The target is a DUF2642 domain-containing protein from Runella. Its site is formed mostly by β-strands, and the binder is an antibody Fv.

Target sequence: MGKRLIRVFQAQLSARTSELLNREINVVLKSDQTFFGRCLKIENQLLFLEDQRMHLHTLAFTQIDTVVYDQSATF

Starting Fv: VH: QVQLVQSGAEVKKPGASVKVSCKAFGYTLIDHTMHWVRQAPGQGLEWVGWINPFRGKTRYAQKFQGRVTMTRDTSISTAYMELSRLRSDDTAVYYCAREDTGDGGYPLDYWGQGTMVTVSS VL: DIQMTQSPSSVSASVGDRVTIACQASQSISNSLNWYQQRPGKAPQLLIYKASTLQSGVPSRFSGSGSGTDFTLTINSLQPEDFATYYCQQDSSDPITFGGGTKLEIK

Predicted complex (target, then binder):
């Protein structure tokens, strides 16, 4: 199966919250730092992420460049 | 600013339980993982575990598994650590410590003042 | 589990001296290393995270270096308030683990 990567740019985050909730995503910051985890909540221009170690990250939209996720292939 | 204020010192007998509280000020409790770390008199630092207060998920050090429970009450911005079946070697200062991941890594950037728990017969 | 070994266990130094403290991980932790200062009777305070990044408010005489398994905390031009115990700590994986501490004493 190939990967299908979906990109959500910072300006689109508020309009596309529903597709991100409870999904495993990569959050790329403007600093180029990358966070991977499950999107728990998007509220008040903040993205709440639980990483693979089950630790919390609270990431401000102003820090975020792009959110990327792999849409699973379907049969 | 950010401050963690812990409950007062406790003296317990072997076999009892203790519940230490950690009240968070200056930030939203559910935004940061909270660790518990203890220090026996004259000894180094020992990790007890963490709680992810958003959904209440926990991880405990193996030696405490089955004896420790970490909880939180978001309505009063407070985290708790309860240690049961106490024994004399549980005598230590217990610290809560906030994890900050905002600049990468998992450093513990703010610590409570510590709670001395003394277990003696 | 990742064991953290600190050396020396104690060091005596004078105000103005340069001191280095070593920390070794039992396996590679990349840059996932933090340093804490603990003054007598007080809680630990974060000094350095990600091996070399200074926490806000920490004086520039503190620096950290290293990657992989070998790390160093350096204190240039010691001040009276620097006499404390220093701990390294890895945050690469659970359980997080601390070094045994290095007590820095006035000579």

Heavy- and light-chain residues carry the prefixes H: and L:, and unprefixed residues belong to the target. Numbering is sequential along each chain. Every structure and effect described here comes from computational prediction, and none is measured.

In the starting complex, CDR-H1 meets target Phe48, Leu56 and Thr58, while CDR-H2 covers Leu40, Lys41, Glu50 and Met54 through Leu56. CDR-H3 contacts Asp51, Arg53 and His55 through His57, and CDR-L3 engages Arg53. Each mutant is built on and compared with the baseline, the best design up to that point.

The H:p.Pro53Thr mutant's predicted affinity stays about level with the baseline. In CDR-H2, H:Pro53 rests against target Leu56, whereas threonine only grazes it. The looser contact carries no evident cost, but the mutation is not retained.

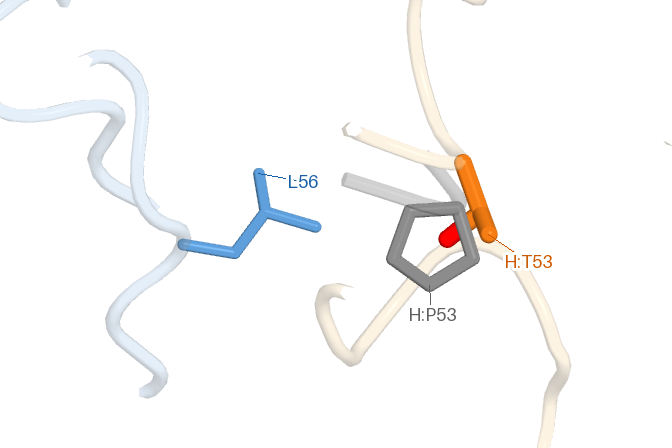
H:p.Pro53Thr is shown with the old side chain in gray, the new one in orange and target Leu56 in blue. These views use one predicted model apiece and draw its polar contacts as dashes; the description keeps to bonds found in a majority of the models.

For the binder carrying H:p.Thr33Ala, modelled association with the target is disfavored relative to the baseline. H:Thr33 in CDR-H1 hydrogen-bonds to the backbone of target Leu56. Alanine lacks the hydroxyl for this bond, a plausible cause, although the mutant cannot be placed reliably on the target. Threonine stays.

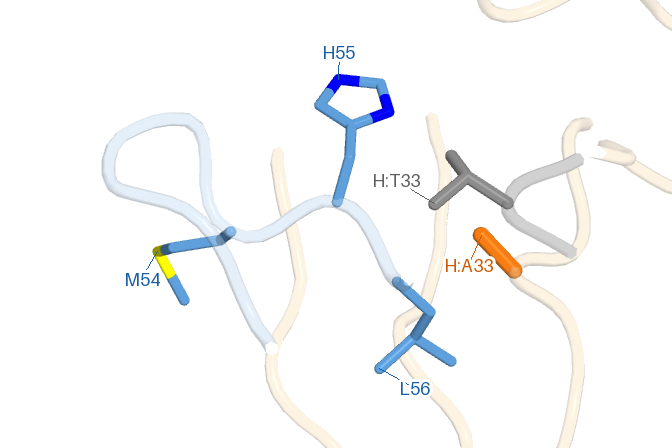
H:p.Thr33Ala is shown with target Met54, His55 and Leu56.

For binding to the target, L:p.Ile96Thr is predicted to be inconsequential. L:Ile96 in CDR-L3 only brushes target Arg53, and the smaller, polar threonine makes no lasting contact. There seems to be little to lose, and the baseline is unchanged.

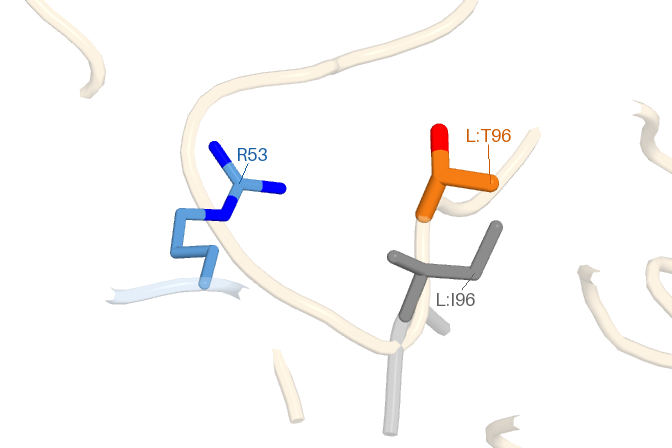
L:p.Ile96Thr is shown with target Arg53.

Versus the baseline, the L:p.Ile96Phe mutant is predicted to bind better. Where isoleucine hardly reaches target Arg53, phenylalanine lies against His55, suggesting that the larger ring fills space that neither isoleucine nor threonine spans. Elsewhere, H:Arg55 gains packing with Glu50 and H:Phe54 loses it with Lys41. The mutation is carried forward.

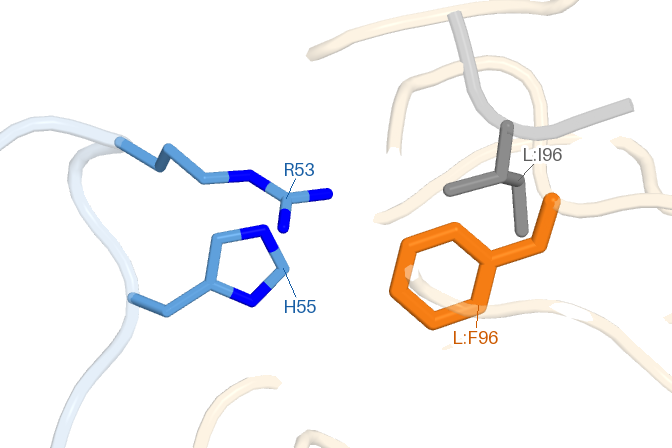
L:p.Ile96Phe is shown with target Arg53 and His55.

The H:p.His35Tyr mutant's computed affinity sinks below the baseline. H:His35 in CDR-H1 makes marginal contact with target His55, and tyrosine packs against it. However, H:Arg55 loses its packing with Glu50, and the salt bridge from L:Asp94 to Arg53 disappears. The bulkier ring may crowd an already surrounded His55 and shift the interface. Histidine is kept.

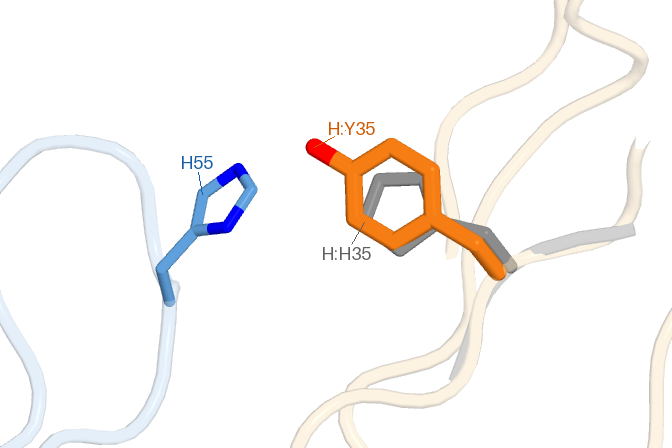
H:p.His35Tyr is shown with target His55.

With H:p.Tyr106Gly, association is predicted to be disfavored relative to the baseline. H:Tyr106 in CDR-H3 hydrogen-bonds to target Asp51 and leans on Arg53 and His55. Glycine has no side chain to do either and may also loosen the loop, but the mutant's binding geometry is too uncertain to interpret. Tyrosine remains.

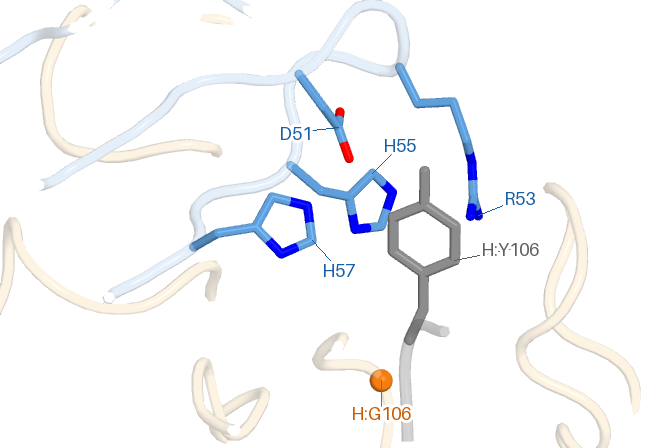
H:p.Tyr106Gly is shown with target Asp51, Arg53, His55 and His57.

For modelled binding, H:p.Lys57Ile is beneficial. Both the old and the new side chain at this CDR-H2 position sit against target Met54. A branched, nonpolar residue probably suits the methionine better than a flexible, charged lysine does, even though the partner is the same. This mutant becomes the baseline.

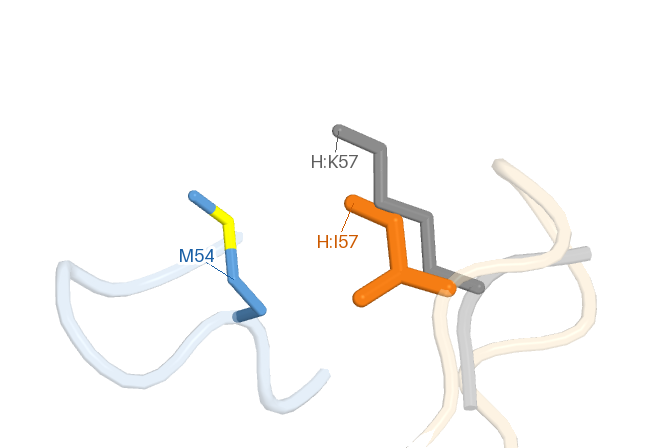
H:p.Lys57Ile is shown with target Met54.

Compared with the baseline, the L:p.Asp91Lys mutant is expected to bind far worse. L:Asp91 in CDR-L3 hydrogen-bonds through its backbone to target Arg53, and no dependable arrangement emerges for the lysine mutant. Lysine has the same backbone atoms, so the likelier problem is a long, positively charged side chain near the arginine. The mutation is discarded.

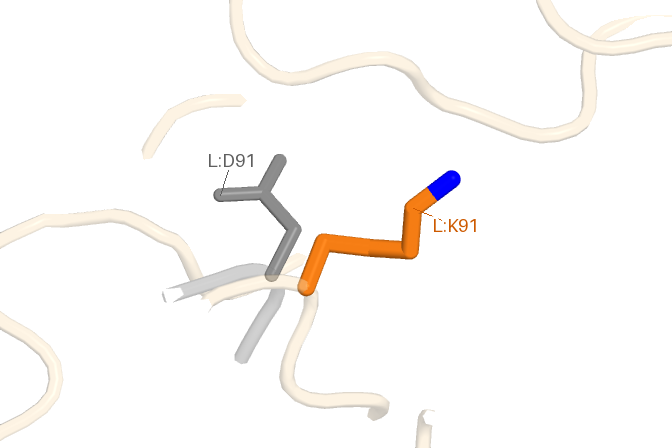
L:p.Asp91Lys is shown, with no target residue close enough to be drawn.

The predicted affinity of the H:p.Tyr106Leu mutant falls below the baseline. Leucine preserves the contact with target His55 but gives up the hydrogen bond to Asp51 and the packing against Arg53. Together with the glycine result, this suggests that the position uses tyrosine's broad ring and hydroxyl, which aliphatic bulk cannot replace. Tyrosine again stays.

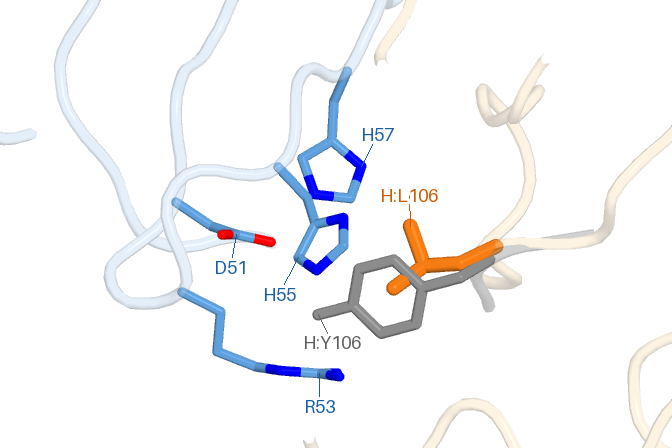
H:p.Tyr106Leu is shown with target Asp51, Arg53, His55 and His57.

For the binder carrying H:p.Asp31Glu, computed association is favored over the baseline. H:Asp31 in CDR-H1 forms a salt bridge with target Lys41 and contacts Phe48. Glutamate gives up that bridge, keeps Phe48, and engages Thr58 through packing and a hydrogen bond from its own backbone. H:Ile30 also settles against Phe48, and the H:Asp103 backbone bonds to Gln33. The extra methylene may let the loop seat better along the strands. The mutation is adopted.

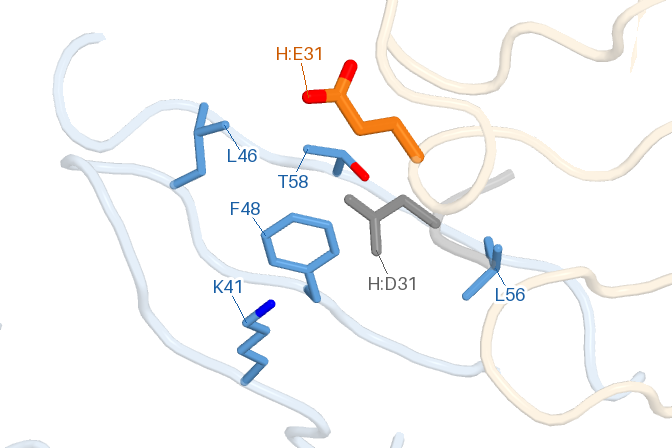
H:p.Asp31Glu is shown with target Lys41, Leu46, Phe48, Leu56 and Thr58.

H:p.Gly102Ala is of little consequence for predicted binding. H:Gly102 in CDR-H3 skims target Gln33, Phe35 and Gln63, and alanine adds only an equally faint contact with Leu29. The methyl group appears to fit without being usefully buried, and the baseline stands.

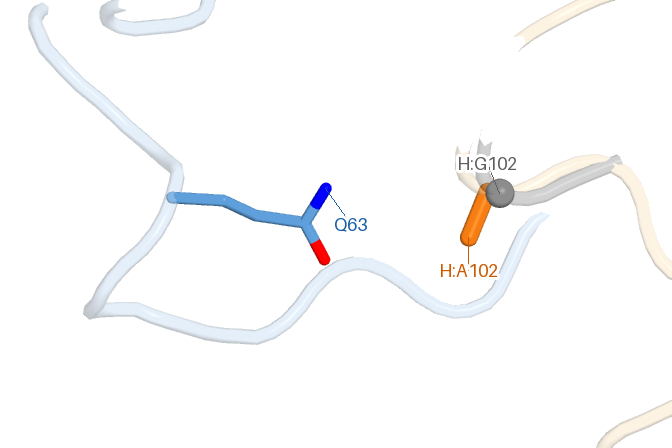
H:p.Gly102Ala is shown with target Gln63.

Versus the current baseline, the H:p.Pro53Thr mutant is predicted to bind better. As before, proline's packing against target Leu56 gives way to a glancing contact, and this time the salt bridge from L:Asp94 to Arg53 is lost as well. These contacts do not explain the gain. Because the same mutation is neutral in the starting Fv, its effect may depend on those adopted since. It is carried forward.

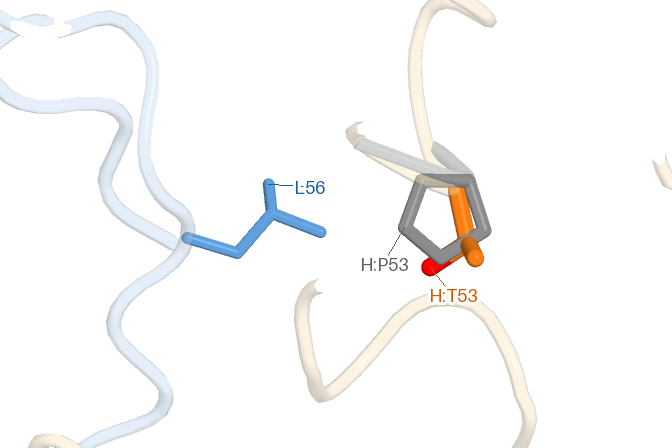
H:p.Pro53Thr is shown with target Leu56.

The H:p.Glu99Gly mutant's modelled affinity drops below the baseline. H:Glu99 in CDR-H3 hydrogen-bonds to and packs against target His55, while glycine holds no stable contact. The loop appears to rearrange: H:Asp100 engages His57 and the H:Gly102 backbone bonds to Gln63, but H:Thr101 loses its hydrogen bonds to His57 and the Leu56 backbone. H:Phe54 also loses packing with Lys41. The new contacts apparently fail to compensate, and glutamate is retained.

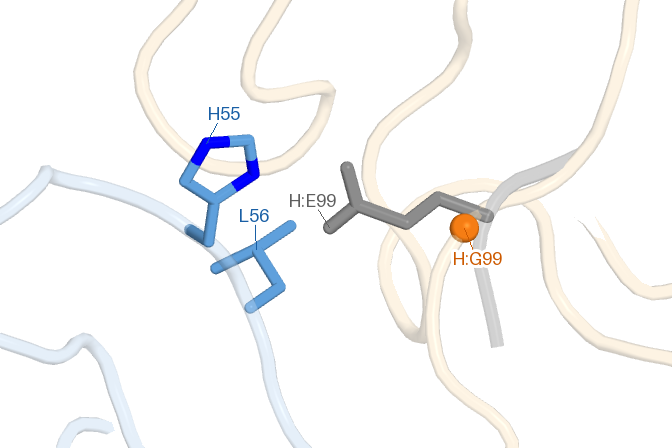
H:p.Glu99Gly is shown with target His55 and Leu56.

With L:p.Ser92Ala, predicted association is on par with the baseline. Serine and alanine at this CDR-L3 position both hydrogen-bond to target Arg53 through their main chain, so the hydroxyl seems dispensable. The baseline does not change.

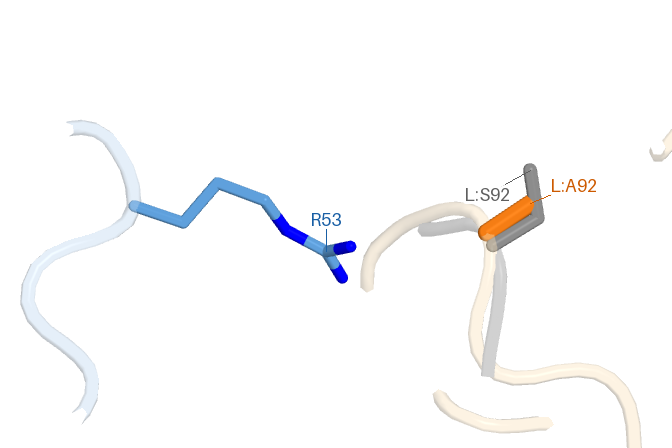
L:p.Ser92Ala is shown with target Arg53.

For binding to the target, H:p.Thr33Asn is predicted to be harmful. Asparagine touches target Leu56 but does not reproduce threonine's hydrogen bond to its backbone. H:Trp50 loses its bond to His55 and H:Asn52 its packing with Leu56, although H:Arg55 now meets Leu40 and L:Asp94 again pairs with Arg53. As alanine also fares worse, the placement of threonine's hydroxyl probably matters more than small size or polarity alone. Threonine is kept.

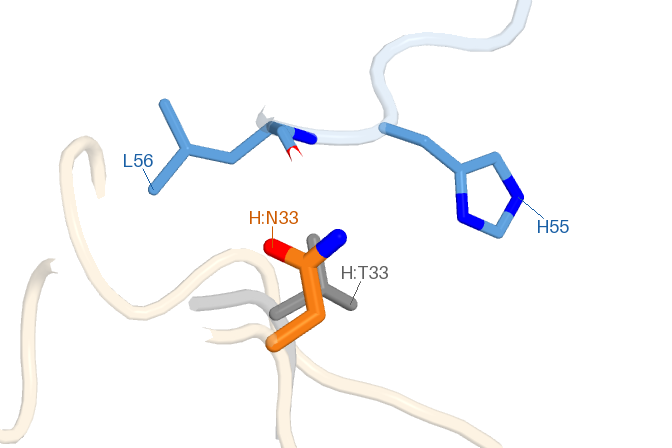
H:p.Thr33Asn is shown with target His55 and Leu56.

Relative to the baseline, the H:p.Glu31Leu mutant is expected to bind worse. Leucine maintains the packing with target Phe48 and Thr58 and the backbone bond to Thr58, and the L:Asp94 salt bridge to Arg53 returns, so the contacts offer no explanation. Glutamate outranks both aspartate and leucine, perhaps because it combines length with a negative charge near Lys41. It stays in place.

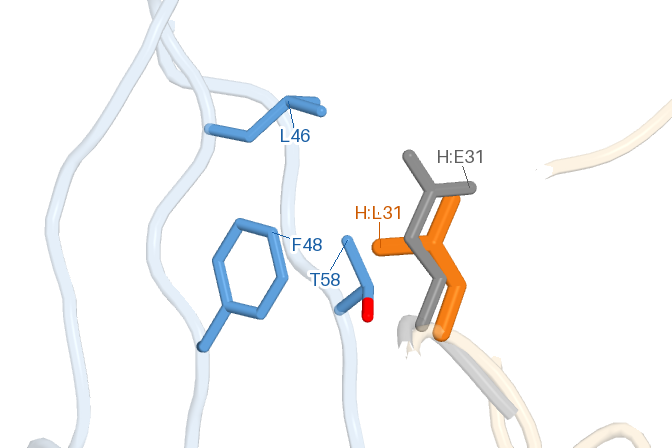
H:p.Glu31Leu is shown with target Leu46, Phe48 and Thr58.

The computed affinity of the H:p.Gly102Ser mutant remains roughly level with the baseline. Glycine lies at the fringe of target Leu29, Gln33, Phe35 and Gln63, and serine grazes only Gln33 and Phe35. Its hydroxyl finds no hydrogen-bond partner on the target. Like alanine, it is tolerated but not adopted.

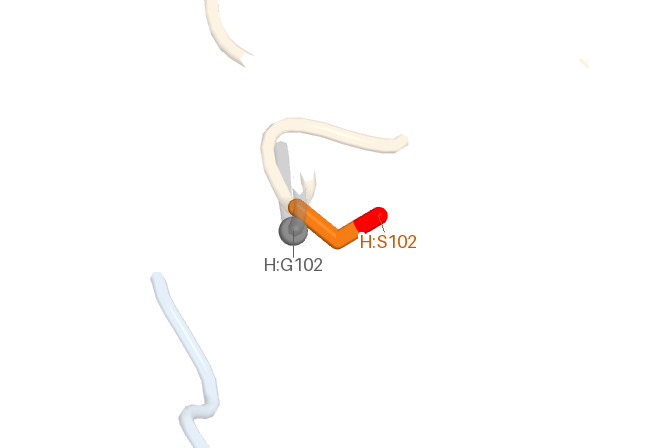
H:p.Gly102Ser is shown, with no target residue near enough to be drawn.

For the binder carrying H:p.Gly104Leu, modelled association is comparable to the baseline. In CDR-H3, leucine turns glycine's faint contact with target Gln33 and Phe35 into full packing, but H:Thr101 loses its hydrogen bonds to His57 and the Leu56 backbone. The gain and the loss may cancel, and glycine is retained.

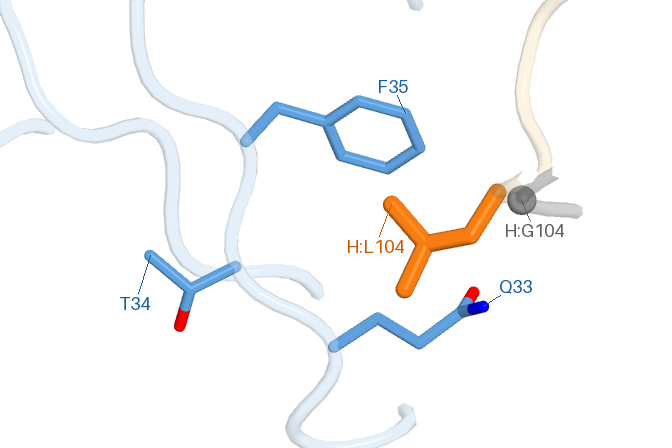
H:p.Gly104Leu is shown with target Gln33, Thr34 and Phe35.

The best design overall combines H:p.Asp31Glu, H:p.Pro53Thr, H:p.Lys57Ile and L:p.Ile96Phe. It is predicted to bind far better than the starting Fv, and its interface is modelled with confidence.

Final Fv: VH: QVQLVQSGAEVKKPGASVKVSCKAFGYTLIEHTMHWVRQAPGQGLEWVGWINTFRGITRYAQKFQGRVTMTRDTSISTAYMELSRLRSDDTAVYYCAREDTGDGGYPLDYWGQGTMVTVSS VL: DIQMTQSPSSVSASVGDRVTIACQASQSISNSLNWYQQRPGKAPQLLIYKASTLQSGVPSRFSGSGSGTDFTLTINSLQPEDFATYYCQQDSSDPFTFGGGTKLEIK

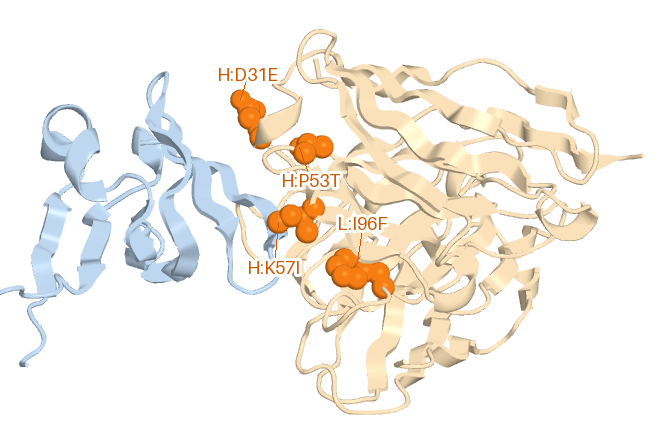
The final complex is shown with the target in pale blue, the binder in pale orange and the side chains that differ from the start as orange spheres.

The predictions favor a binder that hydrogen-bonds along the target segment from Glu50 to Thr58 and encloses His55. Short polar side chains at H:Thr33, H:Asn52 and H:Thr101 bond to the backbone of Met54 or Leu56. His55 is surrounded by the acidic H:Glu99 and the aromatic H:Trp50, H:Tyr106 and L:Phe96, with the tyrosine also reaching Asp51. Further out, the models prefer nonpolar H:Ile57 against Met54, the long acidic H:Glu31 by Phe48 and Thr58, and H:Thr53 once the other retained mutations are present. H:Phe54 covers Leu40 and Leu56, and H:Arg55 pairs with Glu50, although these, like H:Trp50, H:Asn52 and H:Thr101, are untested by mutation.

The predictions disfavor lysine in place of L:Asp91 near Arg53 most strongly. They also argue against tyrosine in place of H:His35, leucine in place of H:Glu31, and giving up the hydrogen bonds of H:Thr33, H:Glu99 or H:Tyr106. Side chains added at H:Gly102 or H:Gly104 bring no predicted benefit, and new packing appears most useful when it leaves the central hydrogen bonds intact.